Nanobody replacements against a bacterial HicB family protein

The target, a HicB family protein: MTNAMNYKGYFARIDFDGRDNIFVGHVLGVDDRISFHGETVTELTDDFHAAVDHYLSDCEQAGRKPQKPRQES

The starting nanobody, numbered sequentially like the target: EVQLVESGGGLVQAGGSLGLSCSASGLLFSISLVGWYRQAPGKQREFVARILRSGSTKYADTVKGRFTISRDNAKNTVYLQMNSLKPEDTAVYYCSSLGAGNIEYWGQGTLVTVSS

In silico complex, binder last:
């Protein structure tokens, strides 16, 4: 799998939803369901960063250790 | 498990207003995209509106100028304010989100009836 999107050590898979003409992203290597969306690459990238930051913040507030990605360094 | 719960449906007179809400439960992470869809008896489900985490919105032409979608990310809640309601708006309204692995999450629906 080749992945061009990386933020804070997390990677994502990007798909295009032709029904809604929108990009859909899914964060890899984490059992929790983390998705993000955008109509442009810039919006998608910003939402990816927001999704990861939100995951880390939620883990901290809940006292949970965030899962670390295992696939690439 | 992710559950989407709609509320706010009911009976309203034509020209009136009604606010719907969609709350996510059991989820620690904000929902990136939430859409509202509606289905009248005997008709296909149709898109109404959707909102991204950024606040970016899209509306069906049939509701533009009358409906407003908004969200409170801290509460994982999305709202649909429906104004200038018409009998043609009568339907079961569903909220939906696209989750990981291309799984769509749907609520059970809330009935909106607009009487003439």
């Amino acid at each position: 799998m080749t992945n061009a999107m990386n933020y804070k050590g997390y990677f994502a898979r990007i798909d295009f939803d032709g029904r809604d003409n929108i990009f859909v992203g899914h964060v890899l290597g984490v059992d929790d369901r983390i998705s993000f969306h955008g109509e442009t690459v810039t919006e998608l990238t910003d939402d990816f960063h927001a999704a990861v930051d939100h995951y880390l913040s939620d883990c901290e507030q809940a006292g949970r250790k965030p899962q670390k990605p295992r696939q690439e360094s | 498990e992710v559950q989407l719960v709609e509320s706010g449906g009911g009976l309203v007179q034509a020209g009136g207003s009604l606010g719907l809400s969609c709350s996510a439960s059991g989820l620690l992470f904000s929902i990136s995209l939430v859409g509202w869809y509606r289905q009248a008896p005997g008709k296909q489900r149709e898109f109404v509106a959707r909102i991204l985490r950024s606040g970016s919105t899209k509306y069906a032409d049939t509701v533009k100028g009358r409906f407003t979608i908004s969200r409170d990310n801290a509460k994982n809640t999305v709202y649909l304010q429906m104004n200038s309601l018409k009998p043609e708006d009568t339907a079961v309204y569903y909220c939906s989100s696209l989750g990981a692995g291309n799984i769509e999450y749907w609520g059970q629906g809330t009935l909106v009836t607009v009487s003439s």

All structures and binding effects here come from computer prediction, and none has been measured.

Suppose R53I were present. Would this nanobody be predicted to bind more poorly? No, better, so this design becomes the incumbent. In CDR2, R53 forms a salt bridge with the target's D47. Isoleucine gives that up but still rests against D47 and A51, adds A50, and hydrogen-bonds to D47 through its backbone. The small alanines of this target helix probably suit a compact hydrophobic neighbour. Nearby, the binder's R50 gains a salt bridge to target E43 and L52 settles against target H37 and D47, although CDR1 loses some hydrogen bonds.

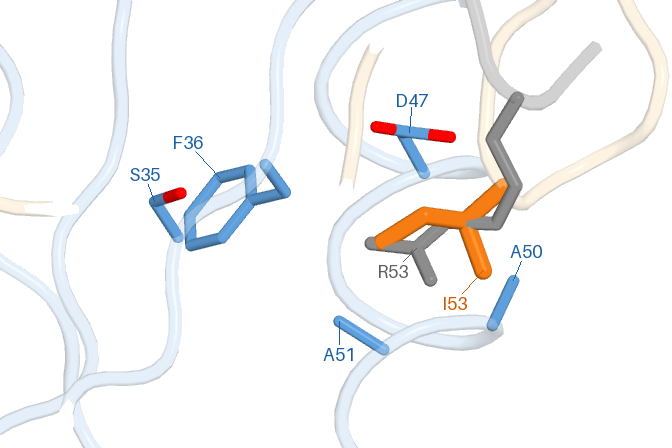
R53I beside target D47, A50 and A51, with the old side chain gray, the new one orange and target residues blue. Only one of the repeated predictions is pictured each time, with dashes for its possible hydrogen bonds; only those that persist from model to model count as bonds in the text.

Is S56G+G99I+N102V expected to keep, gain or lose binding? It is likely to lose binding. Glycine removes the hydrogen bond and packing between CDR2's S56 and target E43. In CDR3, I99 only grazes target S35, as glycine did, and V102 loses asparagine's faint contacts. The loss at E43 is the most visible, but may not be the cause.

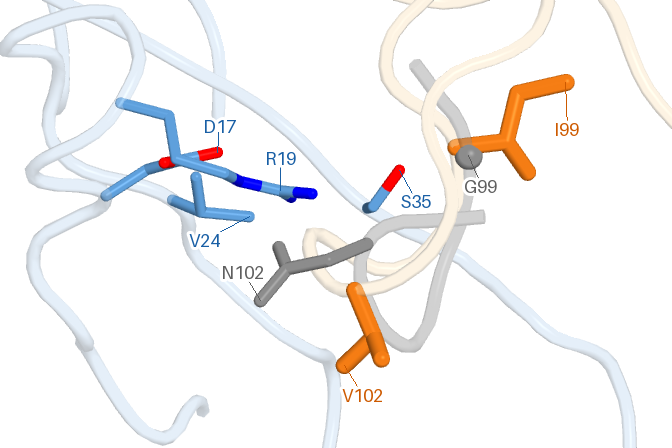
N102V and G99I with target D17, R19, V24 and S35.

What is the predicted consequence of F29E+R50Y+S54Y+S56K? Reduced binding. In CDR1, F29 lies against the target's D32, I34, Y55 and D58. Glutamate trades that broad contact for a salt bridge to target R64 and sits near the like-charged D32. Y50 keeps only a hydrogen bond where arginine had two salt bridges. K56 pairs with target E39 and E43, and Y54 lies along the acidic helix, but these gains apparently fall short.

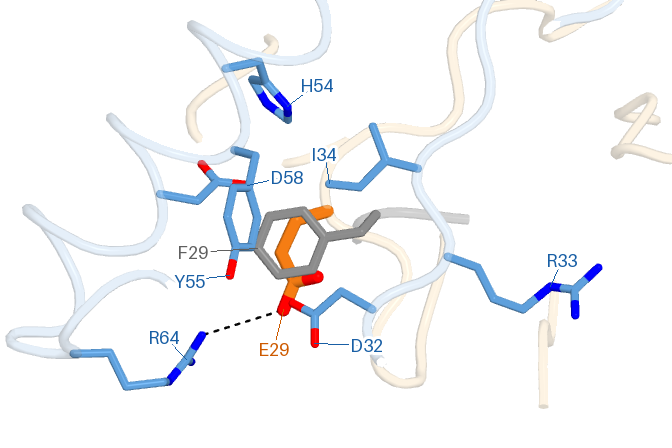
F29E among target D32, I34, Y55, D58 and R64.

What is S30D+L33V+L52F+S54D likely to do to binding? Diminish it sharply, and no reliable complex is predicted. In the incumbent, L33 and L52 both touch target H37, while S54 sits by target D46 and D47. An aspartate beside those acids could be repelled, though its effect cannot be separated from the others.

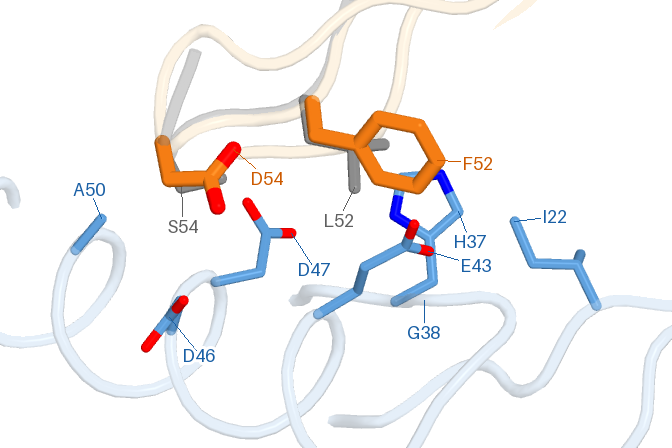
L52F and S54D with target H37, E43, D46 and D47.

Suppose R50F+L52I+S54K+S56N were present. Would predicted binding suffer? Yes, severely, and the model cannot place the binder with confidence. These replacements rework much of CDR2's contact with the acidic target residues E39, E43 and D47. Phenylalanine cannot make R50's salt bridges, which is one plausible contributor.

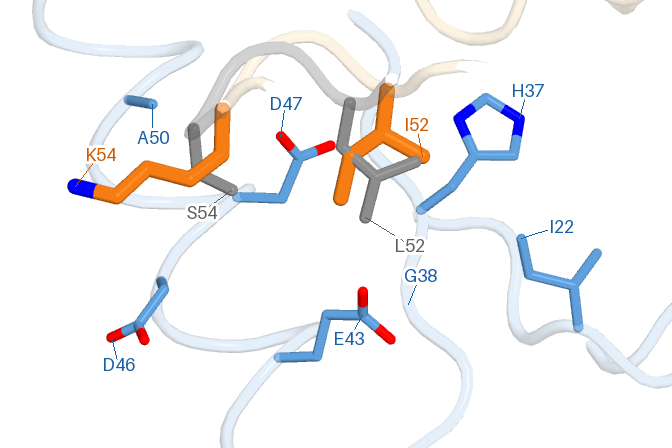
L52I and S54K with target H37, E43, D46 and D47.

Should L98A keep, gain or lose binding? It is likely to lose binding. CDR3's L98 leans on target H37, and alanine gives up that contact, making a backbone hydrogen bond to target S35 instead. The binder shifts, and S56 leaves target E43. This single replacement suggests that leucine helps seat the nanobody on the target's strands.

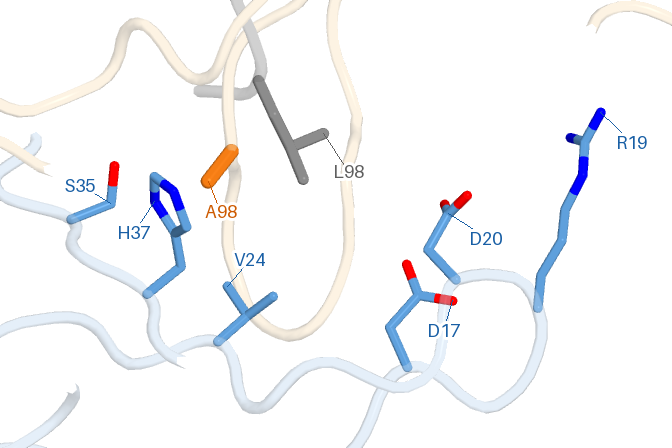
L98A near target V24, S35 and H37.

How does L28N+L52K+L98H come out in the prediction? With greatly reduced binding and no dependable pose. L28 only brushes target D58, but L52 and L98 both press on target H37. Making both more polar may undo that packing, although there are no new contacts to confirm it.

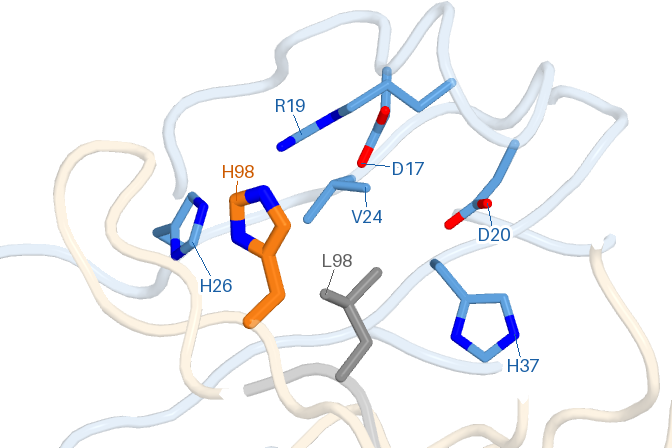
L98H with target D17, V24, H26 and H37.

What is F29L+S32L+A100H likely to do? Diminish predicted binding. Neither new leucine holds a steady contact, so F29's packing and S32's hydrogen bond to target H37 both disappear. H100 hydrogen-bonds to the backbone of target R33 and S35, but that seems too little to offset the CDR1 losses.

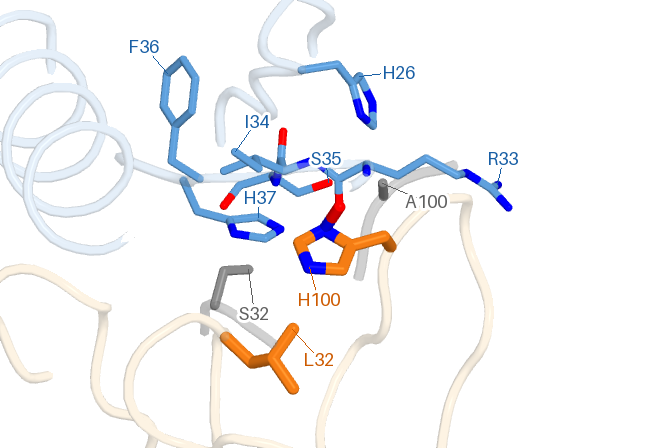
A100H and S32L with target R33, I34, S35 and H37.

Suppose F29R+L33S+L52K+L98Y were present. Would the modelled binding be poorer? Yes, despite many new contacts. R29 pairs with target D32 but approaches the positive R64. S33 hydrogen-bonds to target S35 and H37, K52 pairs with E43, and Y98 spreads over D17, I22 and V24. Meanwhile the binder shifts, losing F29's broad packing and several CDR2 contacts with the target's helix, which may outweigh the additions.

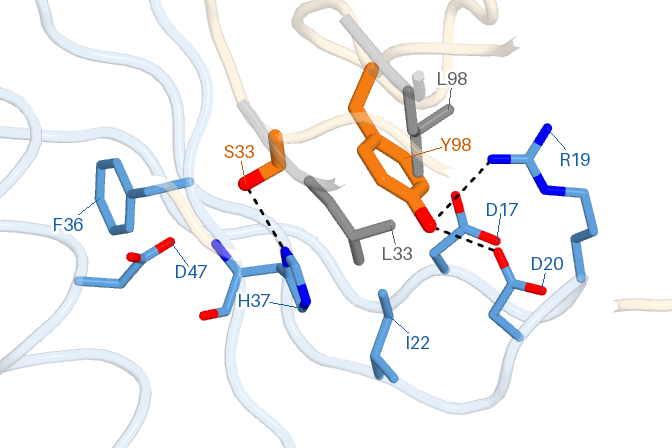
L98Y and L33S with target D17, D20, I22, F36 and H37.

Is F29G+S54R+L98Q+G101D expected to gain, keep or lose binding? It is likely to lose a great deal, and no trustworthy pose emerges. Glycine removes the ring at position 29 while glutamine puts a polar group where L98 meets target H37. Disturbing both sites could be responsible, but all three binding loops change at once.

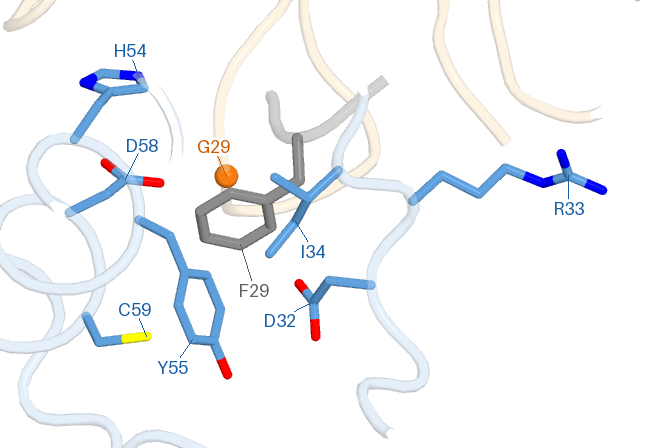
F29G with target D32, I34, Y55 and D58.

What is the computed effect of G101D alone? Essentially unaltered binding, so the incumbent stays. G101 hardly reaches target H26 and R33, whereas aspartate forms a salt bridge with R33. The cost of taking the charges out of water may cancel the benefit. This replacement by itself does not account for the previous design's large drop.

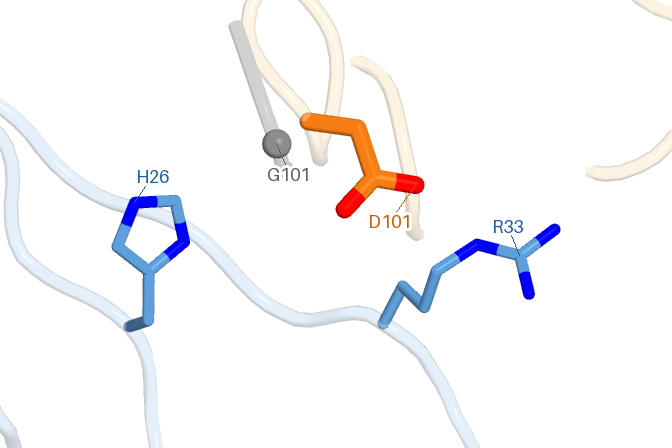
G101D beside target H26 and R33.

What is R50K+S54P+L98T+A100L likely to do to binding? Diminish it greatly, leaving the predicted placement uncertain. Lysine keeps R50's charge with less reach, proline removes S54's ability to donate hydrogen bonds, threonine shortens L98, and leucine adds bulk beside target R33. Any of these could contribute.

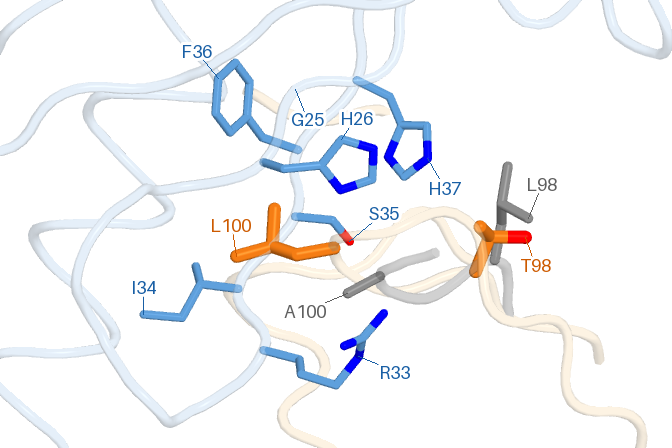
L98T and A100L, laid onto the earlier design's pose, with target H26, R33, S35 and H37.

Suppose L28I+I53R+E104R were present. Would the nanobody be a poorer predicted binder? Yes. I28 touches target D58 and R64, and R104 turns a like-charge encounter with target D20 into a salt bridge, though it nears the positive R19. Restoring R53 recovers its bridge to target D47 but undoes the gains that R50 and L52 made with isoleucine. Given the first design, this reversal is the likeliest cause.

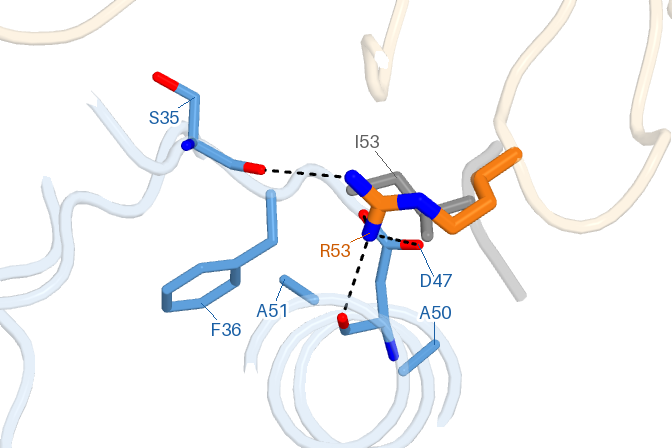
I53R beside target D47, A50 and A51.

Should F29N+S54K+S56H+L98S keep, gain or lose binding? It is likely to keep it, and the incumbent stays. N29 and S98 make only glancing contacts, and R50 loses its bridge to target E43. K54 lies against target D46 and A50, and H56 hydrogen-bonds to D46. These CDR2 contacts might compensate, but they do not clearly explain why so much lost packing is tolerated.

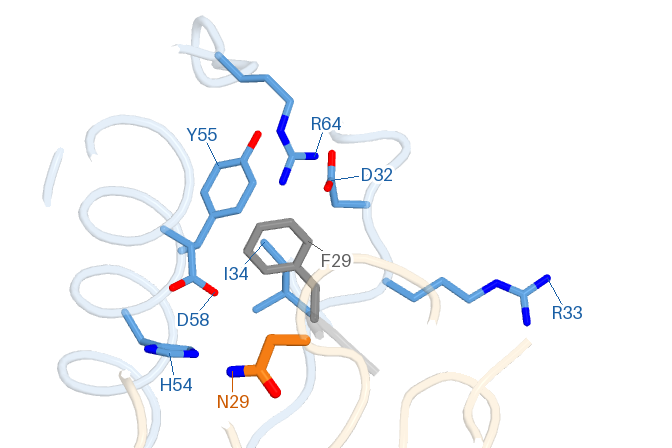
F29N with target D32, R33, H54 and D58.

What is the predicted consequence of F29Y+G101Y+E104R? Enhanced binding, and all three pass into the new incumbent. Y29 preserves phenylalanine's packing on target D32, I34, Y55 and D58. Y101 lays a ring against target R33, which glycine scarcely reached. R104 replaces an acid near target D20 with a salt-bridge partner. Each is chemically sensible, but their shares of the gain are unknown.

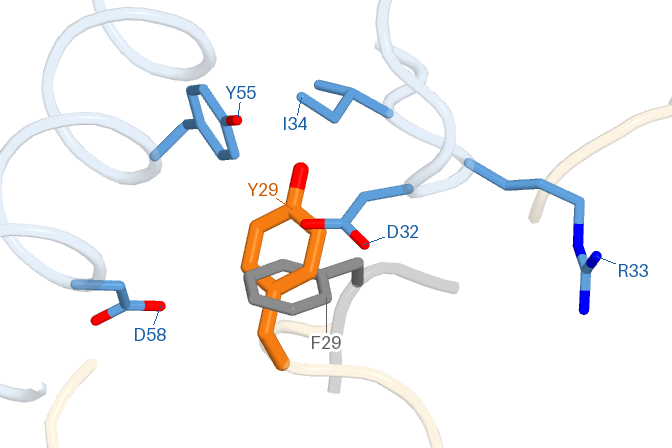
F29Y with target D32, I34, Y55 and D58, the old binder laid onto the new pose.

What is L52F likely to do to binding? Diminish it. The ring keeps leucine's contacts with target H37 and D47 and adds I22 and G38, but leaves E43. The binder's S56 also loses E43, and R50 swaps it for target D20. The extra bulk seems to pull CDR2 away from that glutamate.

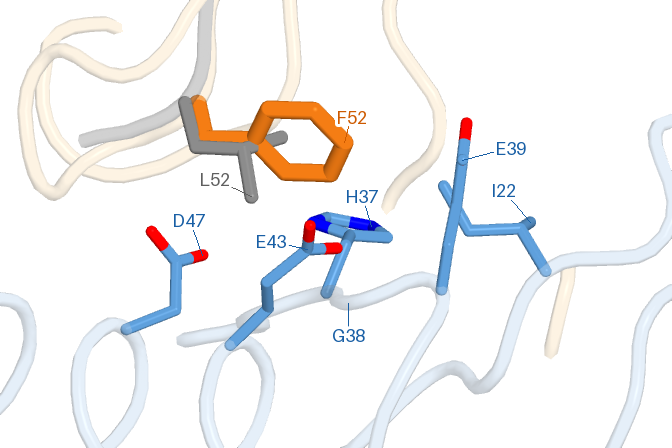
L52F among target I22, H37, G38, E43 and D47.

Suppose Y29V were present. Would predicted binding be poorer? Yes, much poorer. Valine makes no lasting contact where tyrosine spanned target D32, I34, Y55 and D58. The binder shifts, and S32's hydrogen bond to target H37 and R50's salt bridge to target E43 break. The ring probably steadies the wider interface.

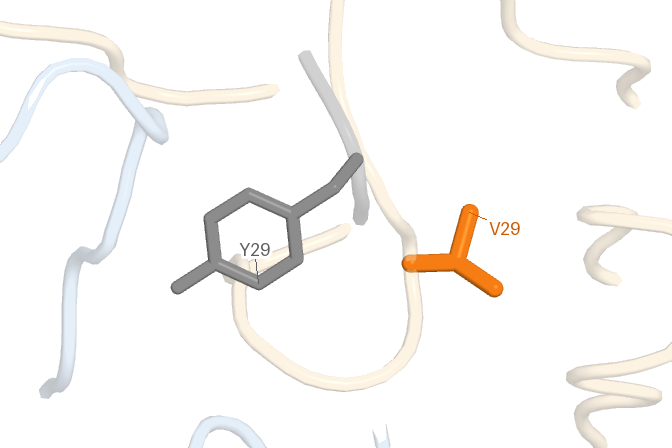
Y29V, with the old binder laid onto the new pose and no target residue close enough to draw.

Is L28I+S30D+S32G+S56T expected to keep, gain or lose binding? It is likely to gain binding, and becomes the incumbent. S30 had no steady partner, but D30 forms a salt bridge and a backbone hydrogen bond with target R33, plus a hydrogen bond to S35. Y29 adds hydrogen bonds to target S35 and R64. G32 gives up the bond to target H37, T56 keeps only packing on E43, and I28 just grazes D58. A closer fit of CDR1 along the target's strand may explain the gain, though no replacement is isolated.

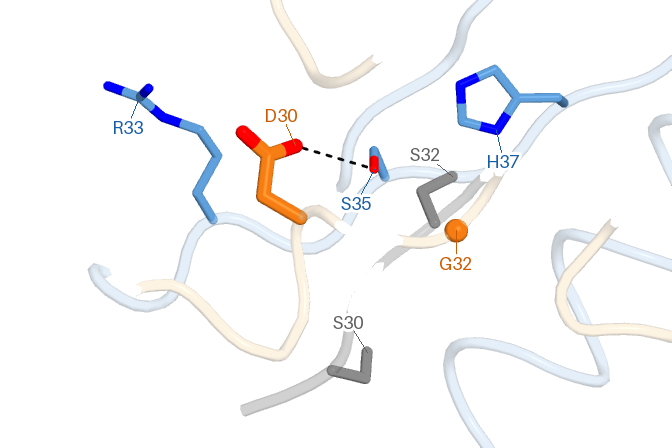
S30D and S32G with target R33, S35 and H37, the old binder laid onto the new pose.

What is the computed effect of Y29Q? Reduced binding. Glutamine merely skims target R33, losing tyrosine's extensive packing and its hydrogen bonds to target S35, D58 and R64. The binder's N73 and N76 gain hydrogen bonds to target H54, but polar contacts apparently do not make up for the ring here.

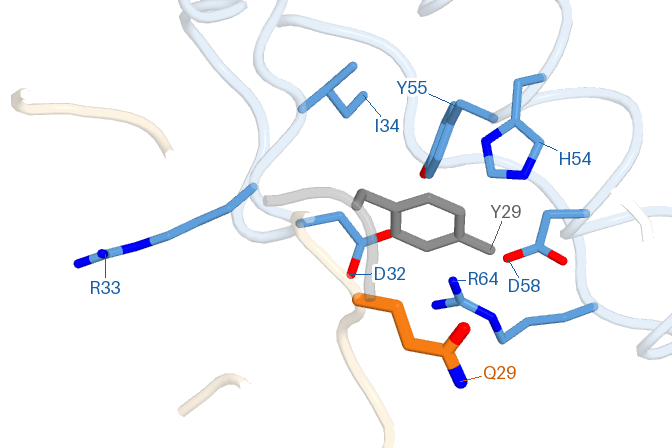
Y29Q with target R33, I34, Y55, D58 and R64.

Which design is best overall? The one carrying L28I+F29Y+S30D+S32G+R53I+S56T+G101Y+E104R. It is predicted to bind far better than the start, with moderate confidence in the modelled interface.

Its sequence: EVQLVESGGGLVQAGGSLGLSCSASGLIYDIGLVGWYRQAPGKQREFVARILISGTTKYADTVKGRFTISRDNAKNTVYLQMNSLKPEDTAVYYCSSLGAYNIRYWGQGTLVTVSS

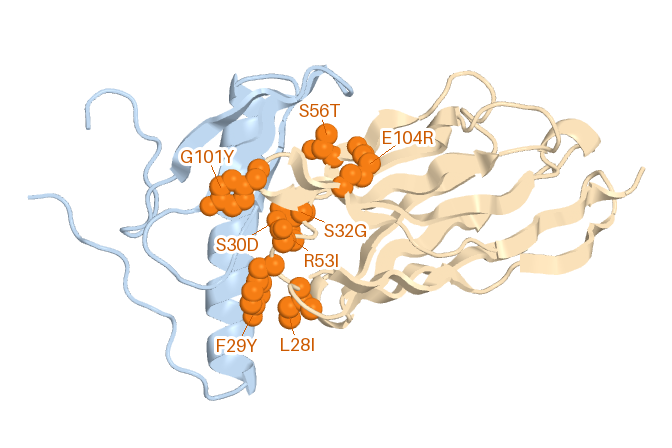
The final complex, with the target pale blue, the binder pale orange and side chains that differ from the start as orange spheres.

What does this target want from a binder? In CDR1, the predictions favor an aromatic ring at binder position 29, against target I34, Y55 and D58, and the best design puts an aspartate beside it to meet R33. In CDR2, they favor isoleucine over arginine at 53, facing target A50 and A51, and leucine over phenylalanine at 52, against H37. Leucine at 98 is favored over alanine, also against target H37. Designs that replace R50, the partner of target E39, all fare worse, though always with other changes present. Tyrosine at 101 against target R33 and arginine at 104 opposite D20 are supported as part of a group.

The predictions argue against shrinking position 29 or making it polar, although one combination tolerates asparagine, and against replacing several of the core packing residues at once. They also give little reason to chase salt bridges for their own sake, since adding one at 101 changes little and giving one up at 53 accompanies a gain.